User: The target is an ASCH domain-containing protein from Paraburkholderia: MTTQDRLLEKYRSQSVGPTGGEMYIESEVALRIPADCEDADAAIIGVETFTITPGSTYSHLDGIADYSPSVQRTWGEYRRRCNKSAHEFMQEMLVQKGRNTYFSFVIIDSSEYENEPG

The starting binder is a nanobody: QVQLQESGGGLEQAGDSLRLSCAASGLTISRHVMGWFRQAPGKEREFVAYIGRGGGTTYYTNSVKGRFTISRDNAKNTVYLQMNSLKPEDTAVYYCARFSGPGDVEDESAYAYWGQGTQVTVSS

Folding the sequences together gives this model.
């Protein structure tokens, strides 16, 4: 079980998505995920933003963030920067995109950091 | 080092099909948004398609919608572009790239790593 799977499982009742597919998490509760990642020694390295209504899933082309590793940072510094940036990005997306905003995530732990050069 | 290597280009007739491949090394494609761009002679490079991290989210420029399909095989660490019903205006060098936003997924400046490209030529 990946660190991502473990962290996101508690949000399943507040998410949508096709069976066996991407998990789209309601924006209001998803704002807690950066803090959860800090507590679990994990980093959000990717966020995608959607507007989801009944029968419609709209991908925001300007609502995508990728925080690929920097070779100049320790894991702890990188983790903190990623989670802070993701939190700020999601807050900006909520202001810009409004109601029915959902997020999807890519989350890694420290063991994955050295195996994913930028 | 991150490397993206396109392959599968060639000379085709209008109406034919062709599948392009983009093999990645030094990165795990399932963790990234990946895109295809193309550049026709004398034109700026233009967005073709992207595939989201989960693989269920795809988006296509209008001129290829319904004809092209982007997909990926995470086990082979490879992104594909299936190109059906080819037209002479599809003639271009095709590039795969890794999104490195934040930014607009259609904007080539939002992508950090690029392959060297593969030539597709469609004759009538």
């Amino acid at each position: 079980m990946t660190t991502q799977d473990r962290l996101l499982e508690k949000y399943r009742s507040q998410s949508v998505g096709p069976t066996g597919g991407e998990m789209y998490i309601e924006s209001e509760v998803a704002l807690r995920i950066p803090a959860d990642c800090e507590d679990a020694d994990a980093a959000i390295i990717g966020v995608e933003t959607f507007t989801i209504t009944p029968g419609s899933t709209y991908s925001h082309l300007d609502g995508i963030a990728d925080y690929s590793p920097s070779v100049q940072r320790t894991w702890g510094e990188y983790r903190r920067r990623c989670n802070k940036s993701a939190h700020e990005f999601m807050q900006e997306m909520l202001v810009q995109k409004g109601r029915n905003t959902y997020f999807s995530f890519v989350i890694i732990d420290s063991s994955e950091y050295e195996n994913e050069p930028g | 080092q991150v490397q993206l290597q396109e392959s599968g280009g060639g000379l085709e007739q209008a109406g034919d099909s062709l599948r392009l491949s983009c093999a990645a090394s030094g990165l795990t494609i399932s963790r990234h948004v990946m895109g295809w761009f193309r550049q026709a002679p004398g034109k700026e490079r233009e967005f073709v398609a992207y595939i989201g991290r989960g693989g269920g989210t795809t988006y296509y420029t209008n001129s290829v919608k319904g004809r092209f399909t982007i997909s990926r095989d995470n086990a082979k660490n490879t992104v594909y572009l299936q190109m059906n019903s080819l037209k002479p205006e599809d003639t271009a060098v095709y590039y795969c790239a890794r999104f490195s936003g934040p930014g607009d997924v259609e904007d080539e400046s939002a992508y950090a790593y690029w392959g060297q490209g593969t030539q597709v030529t469609v004759s009538s």

Where does it sit?

Reply: Every structure and every effect on binding here is computed, not measured. Numbering is sequential along each chain, without an antibody scheme. The binder's CDR2 and CDR3 cover a hydrophobic patch formed by target L61, I64, A65 and F89. Binder R53 reaches the acidic target residues E48 and D66, while CDR1 meets target I45, D66, E112 and E116. This design is our first reference, the standard each candidate is built on and compared with.

User: Take G to A at position 26 and V to I at position 33, in CDR1. G26 grazes target P117, and V33 grazes E48 and I64. Do these edits reduce affinity?

Reply: Yes, predicted affinity decreases. The candidate has no reliable pose, so contacts cannot show which edit is responsible.

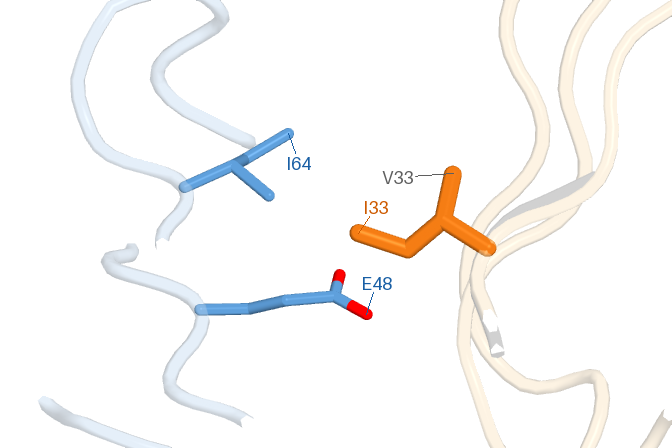
V to I at position 33 near target E48 and I64, with the old side chain gray, the new one orange and target residues blue. Only one of the repeated predictions is pictured each time, with dashes for its possible hydrogen bonds; the discussion ignores those that don't recur across predictions.

User: In CDR2, try G to Y at position 52 and Y to R at position 59. G52 skims target E48, and Y59 rests on L61. Does this candidate bind more tightly than the reference?

Reply: No, it is predicted to bind less tightly, and its placement is uncertain. Added bulk at 52 or the loss of a ring against target L61 could be the cause.

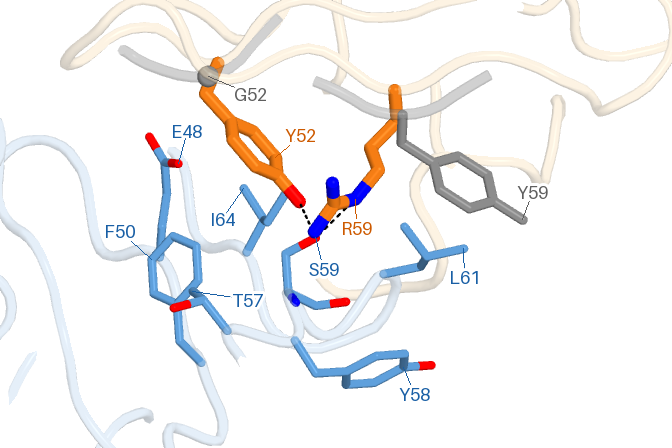
G to Y at position 52 and Y to R at position 59, near target E48, F50, L61 and I64.

User: Describe how the candidate binds with only G to Y at position 52, beside target E48.

Reply: It is modelled to bind more weakly than the reference, again without a dependable pose. This edit is harmful by itself, perhaps because the spot has no room for a ring.

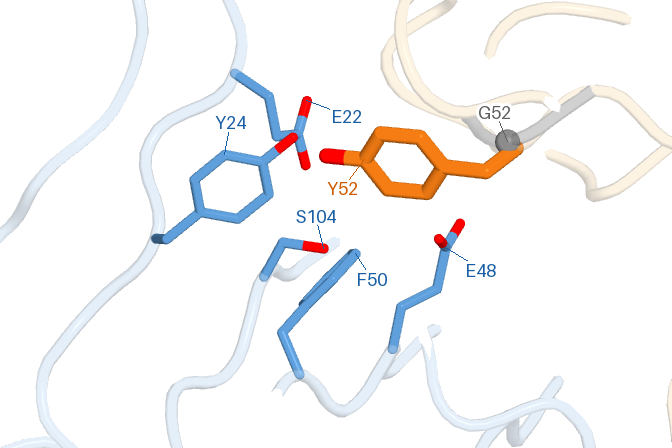
G to Y at position 52, laid onto the earlier design's pose, near target E22, Y24, E48 and F50.

User: Tell me whether Y to E at position 59 with P to Y at position 102 improves affinity. Y59 lies against target L61, and P102, in CDR3, against A65 and F89.

Reply: No, predicted affinity drops, and no clear binding position emerges. A charge beside leucine may be unwelcome, or tyrosine too large at 102; the pair leaves this open.

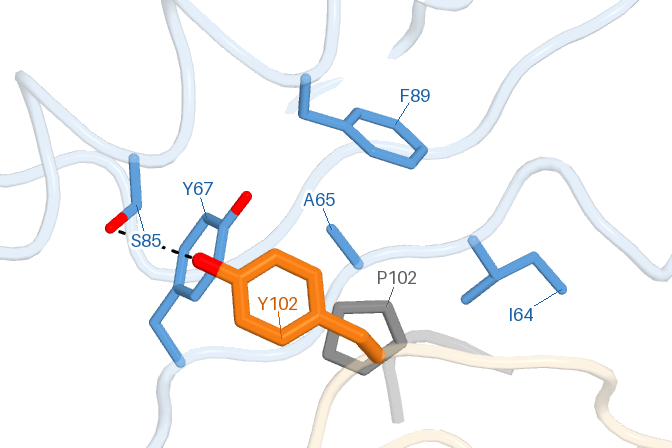
P to Y at position 102, near target A65, Y67 and F89.

User: In CDR1, R31 leans on target I45 and E112. Rate R to V at position 31: helps, hurts, or neutral?

Reply: It hurts, by prediction, and leaves the pose unresolved. Arginine plausibly suits this mixed surface, offering a long stem to isoleucine and a positive tip to glutamate. Valine has neither.

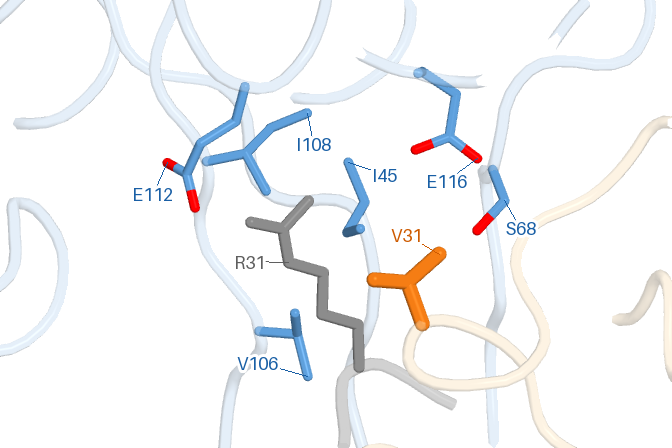
R to V at position 31, near target I45, V106 and E112.

User: In CDR3, G101 brushes target I64 and D66. If we swap in G to N at position 101, does the binder hold on any differently?

Reply: Yes, it is expected to hold on better, and this becomes the reference. N101 only brushes the same residues, and binder Y113 stops packing against target G118, so the contacts don't explain the gain.

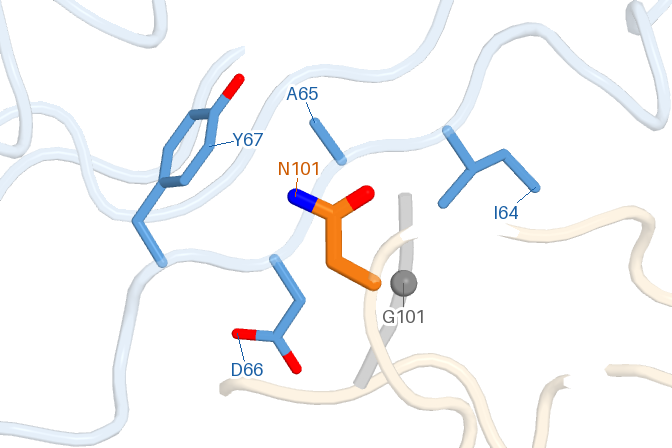
G to N at position 101, near target I64, A65, D66 and Y67.

User: G56, in CDR2, has no consistent contact with the target. Does G to R at position 56 reduce affinity?

Reply: No, predicted affinity increases greatly, and R56 joins N101 in the reference. The arginine lies against target P18, although binder H32 loses its hydrogen bond to E116. A side chain here probably extends the interface to a loop that glycine cannot reach.

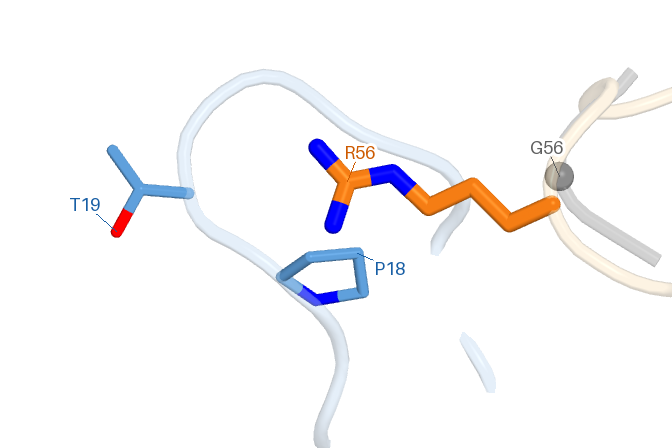
G to R at position 56, near target P18 and T19.

User: Combine R to F at position 53, in CDR2, with N to G at position 101. R53 sits against target G46 and E48, forms salt bridges with E48 and D66, and hydrogen-bonds to E48 and the A65 backbone. N101 grazes I64. Is binding tighter than the reference's?

Reply: No, it is computed to be far weaker. F53 covers target G46, V47, E48, D66 and V106 without those polar bonds, while G101 skims D66. CDR1 gains hydrogen bonds, but binder V33 and R56 lose their packing. Leaving two acids without arginine is a likely cost, though this pair cannot isolate it.

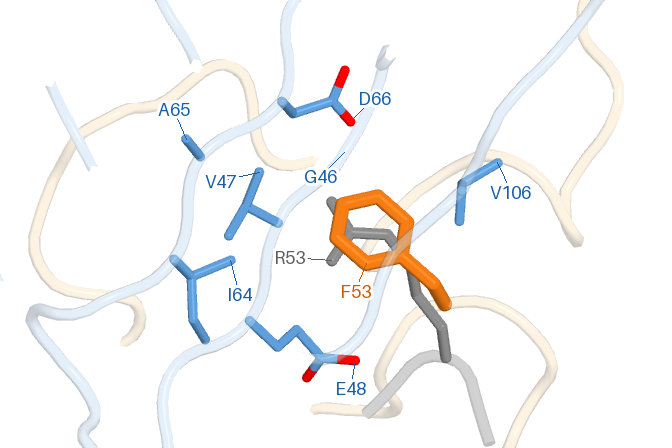
R to F at position 53, near target G46, E48, D66 and V106.

User: Describe binding with R to F at position 53 alone, replacing that same partner of target E48 and D66.

Reply: It is predicted to be far weaker than the reference's, so this edit suffices for a large loss. F53 keeps the backbone hydrogen bond to E48, but the salt bridges and the bond to A65 go, as does packing by binder V33 and R56. Broad contact from a ring apparently cannot make up for them.

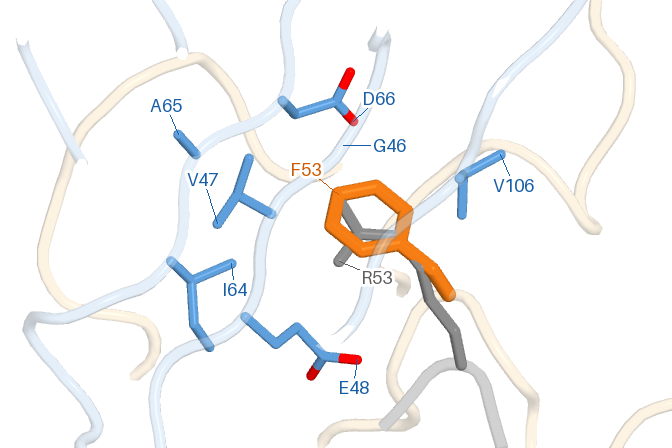
R to F at position 53, near target V47, E48, A65 and D66.

User: In CDR3, F99 presses against target I64. Tell me whether F to P at position 99 improves affinity.

Reply: No, computed affinity drops sharply. P99 merely grazes target D66. Binder residues 102 to 104 gain contacts, but R53 loses its backbone bond to target E48, and R56 leaves P18. Proline removes a hydrophobic contact and may also reshape the loop.

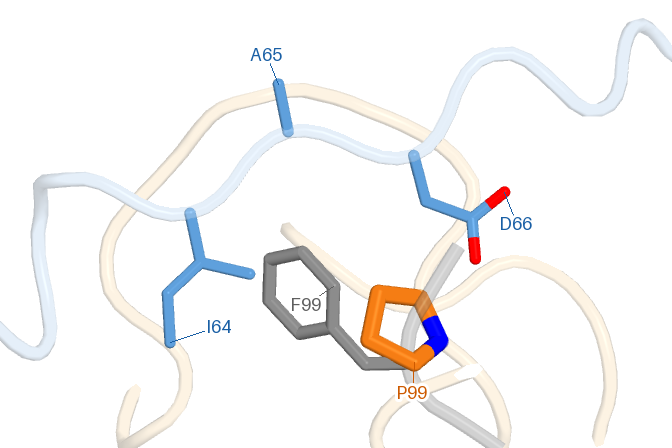
F to P at position 99, near target I64, A65 and D66.

User: The backbone of G54, in CDR2, hydrogen-bonds to target E22, and S100, in CDR3, skims D66. How do you rate G to S at position 54 with S to G at position 100?

Reply: The pair hurts predicted binding badly. S54 also bonds to E22, and G100 still skims D66, so the contacts offer no explanation. Adding or removing glycine may change which shapes these loops prefer.

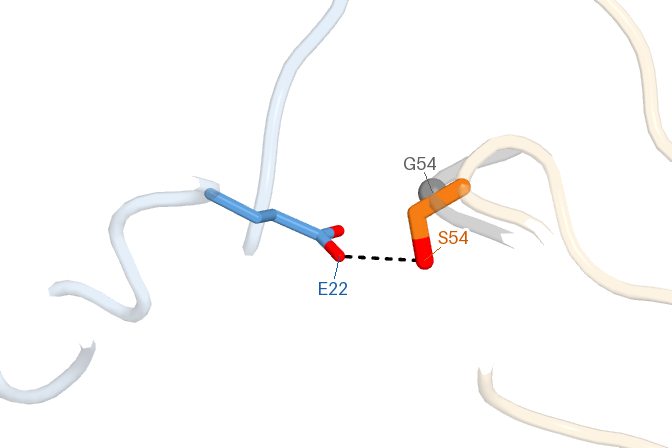
G to S at position 54, beside target E22.

User: Binder T57, in CDR2, lightly touches target Y24, F50 and S59. With T to L at position 57, does the binder hold on any differently?

Reply: Yes, its modelled hold is much weaker. L57 settles against target F50, but neighboring R56 comes off P18. The larger side chain may gain its contact by displacing the loop.

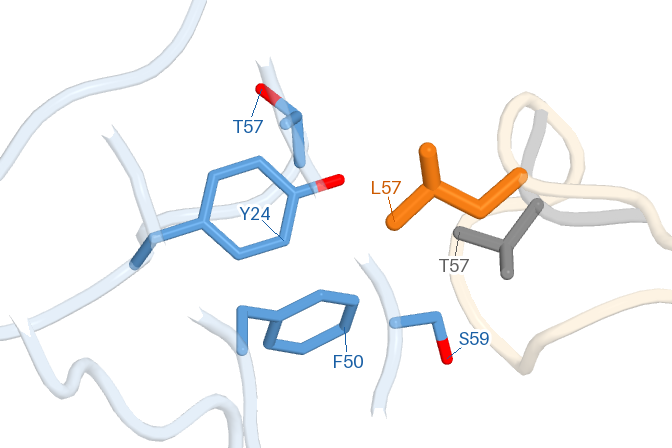
T to L at position 57, near target Y24, F50 and S59.

User: Does R to H at position 53, replacing the arginine that bridges target E48 and D66, reduce affinity?

Reply: Yes, predicted affinity decreases, though less than with phenylalanine alone. H53 contacts target G46, V47, E48 and V106 and hydrogen-bonds to E48, but forms no salt bridge. A polar, mostly neutral ring seems only a partial substitute.

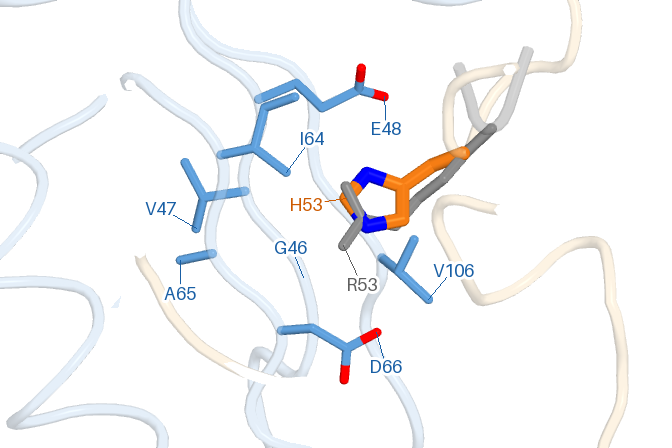
R to H at position 53, near target G46, E48, D66 and V106.

User: Pair R to F at position 53 with R to D at position 56. R53 bridges those target acids, and R56 rests on P18. Does this candidate bind more tightly than the reference?

Reply: No, less tightly in the prediction. F53 again lacks salt bridges. D56 lies against target E22 and bonds to its backbone despite their like charges, and binder T57 now meets F50. The loss is milder than with F53 alone, suggesting that position 56 can contribute without a positive charge.

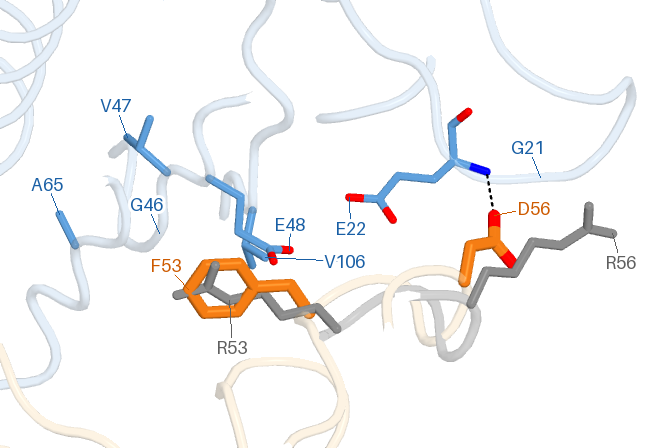
R to F at position 53 and R to D at position 56, near target E22, G46, E48 and V106.

User: In CDR3, P102 now rests on target A65, and E106 on L61. Tell me whether P to V at position 102 with E to R at position 106 improves affinity.

Reply: Yes, predicted affinity improves, and both edits enter the reference. V102 contacts target A65, Y67 and F89, while R106 stays on L61. Binder N101 and G103 gain backbone-to-backbone hydrogen bonds with target D66 and I64, and binder D104 meets D62, though Y50 leaves I64. Valine may fit the hydrophobic patch better, and arginine may suit the acidic surroundings, but neither can be credited alone.

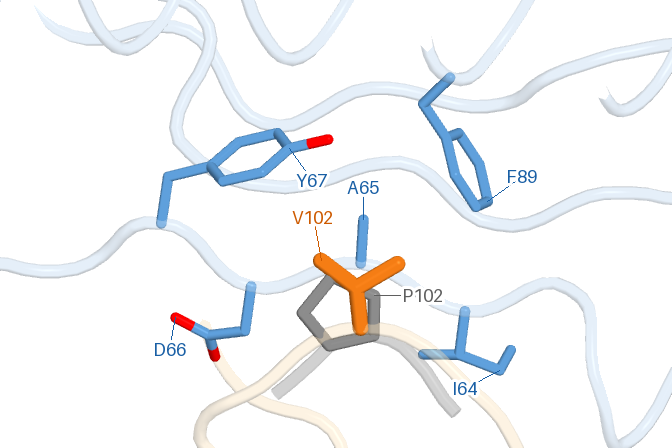
P to V at position 102, near target A65, Y67 and F89.

User: In CDR1, H32 hydrogen-bonds to target D66. Does H to R at position 32 help, hurt, or change nothing?

Reply: It is predicted to hurt. R32 trades that bond for a salt bridge with target E116, while binder R31 and V33 lose their packing against I45 and I64. The new charge pair probably does not repay the disturbance to CDR1.

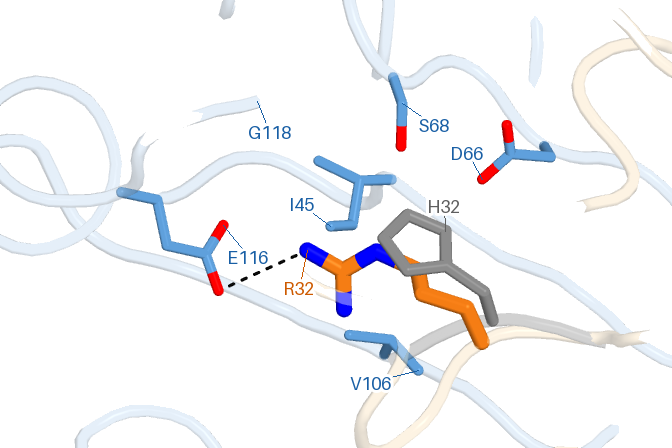
H to R at position 32, near target I45, D66 and E116.

User: G54 now grazes target E22, and N101 pairs backbones with D66. With G to S at position 54 and N to G at position 101, does the binder hold on any differently?

Reply: Not really; predicted binding is about the same, and the reference stays. S54 touches and hydrogen-bonds to E22, and G101 keeps the backbone bond, which needs no side chain. Tolerance of S54 here hints that G100 causes the earlier large loss, although the backgrounds differ and these two edits could offset each other.

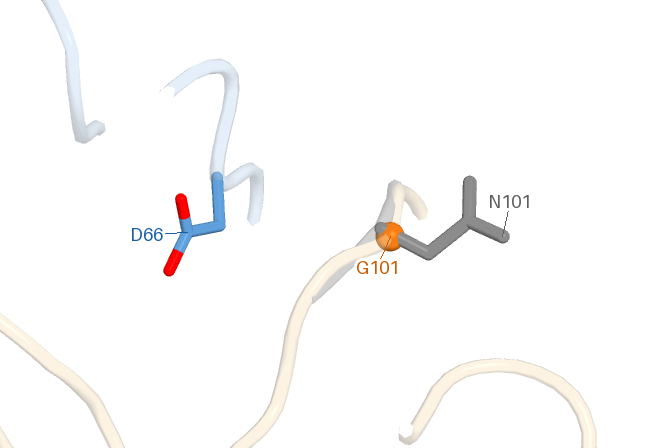
N to G at position 101, beside target D66.

User: Which design is best overall?

Reply: It carries G to R at position 56, G to N at position 101, P to V at position 102 and E to R at position 106. It is predicted to bind far better than the start, with a confidently modelled interface.

Its sequence is: QVQLQESGGGLEQAGDSLRLSCAASGLTISRHVMGWFRQAPGKEREFVAYIGRGGRTTYYTNSVKGRFTISRDNAKNTVYLQMNSLKPEDTAVYYCARFSNVGDVRDESAYAYWGQGTQVTVSS

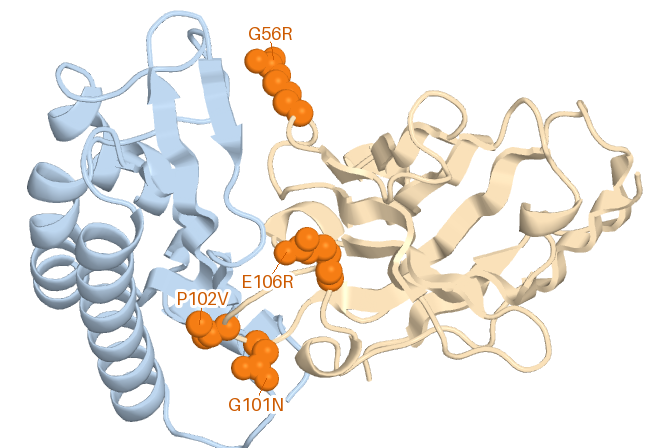
The whole final complex, with the target pale blue, the binder pale orange and side chains that differ from the start as orange spheres.

User: What does this target want from a binder?

Reply: The predictions favor arginine facing its acids: binder R53 by target E48 and D66, and R31 by E112. They also favor a side chain at binder position 56 that reaches the target loop around P18, as arginine does.

Along target L61 to Y67, they favor hydrophobic cover with backbone pairing. In the best design, binder Y59, F99, V102 and V105 supply the cover, and N101, G103 and V105 the pairing. V102 and R106 are supported only as a pair.

The predictions argue against tyrosine at binder position 52, phenylalanine or histidine at 53, leucine at 57, proline at 99, valine at 31 and arginine at 32, and less certainly against glycine at 100. They tend to favor new contacts that leave the existing anchors in place.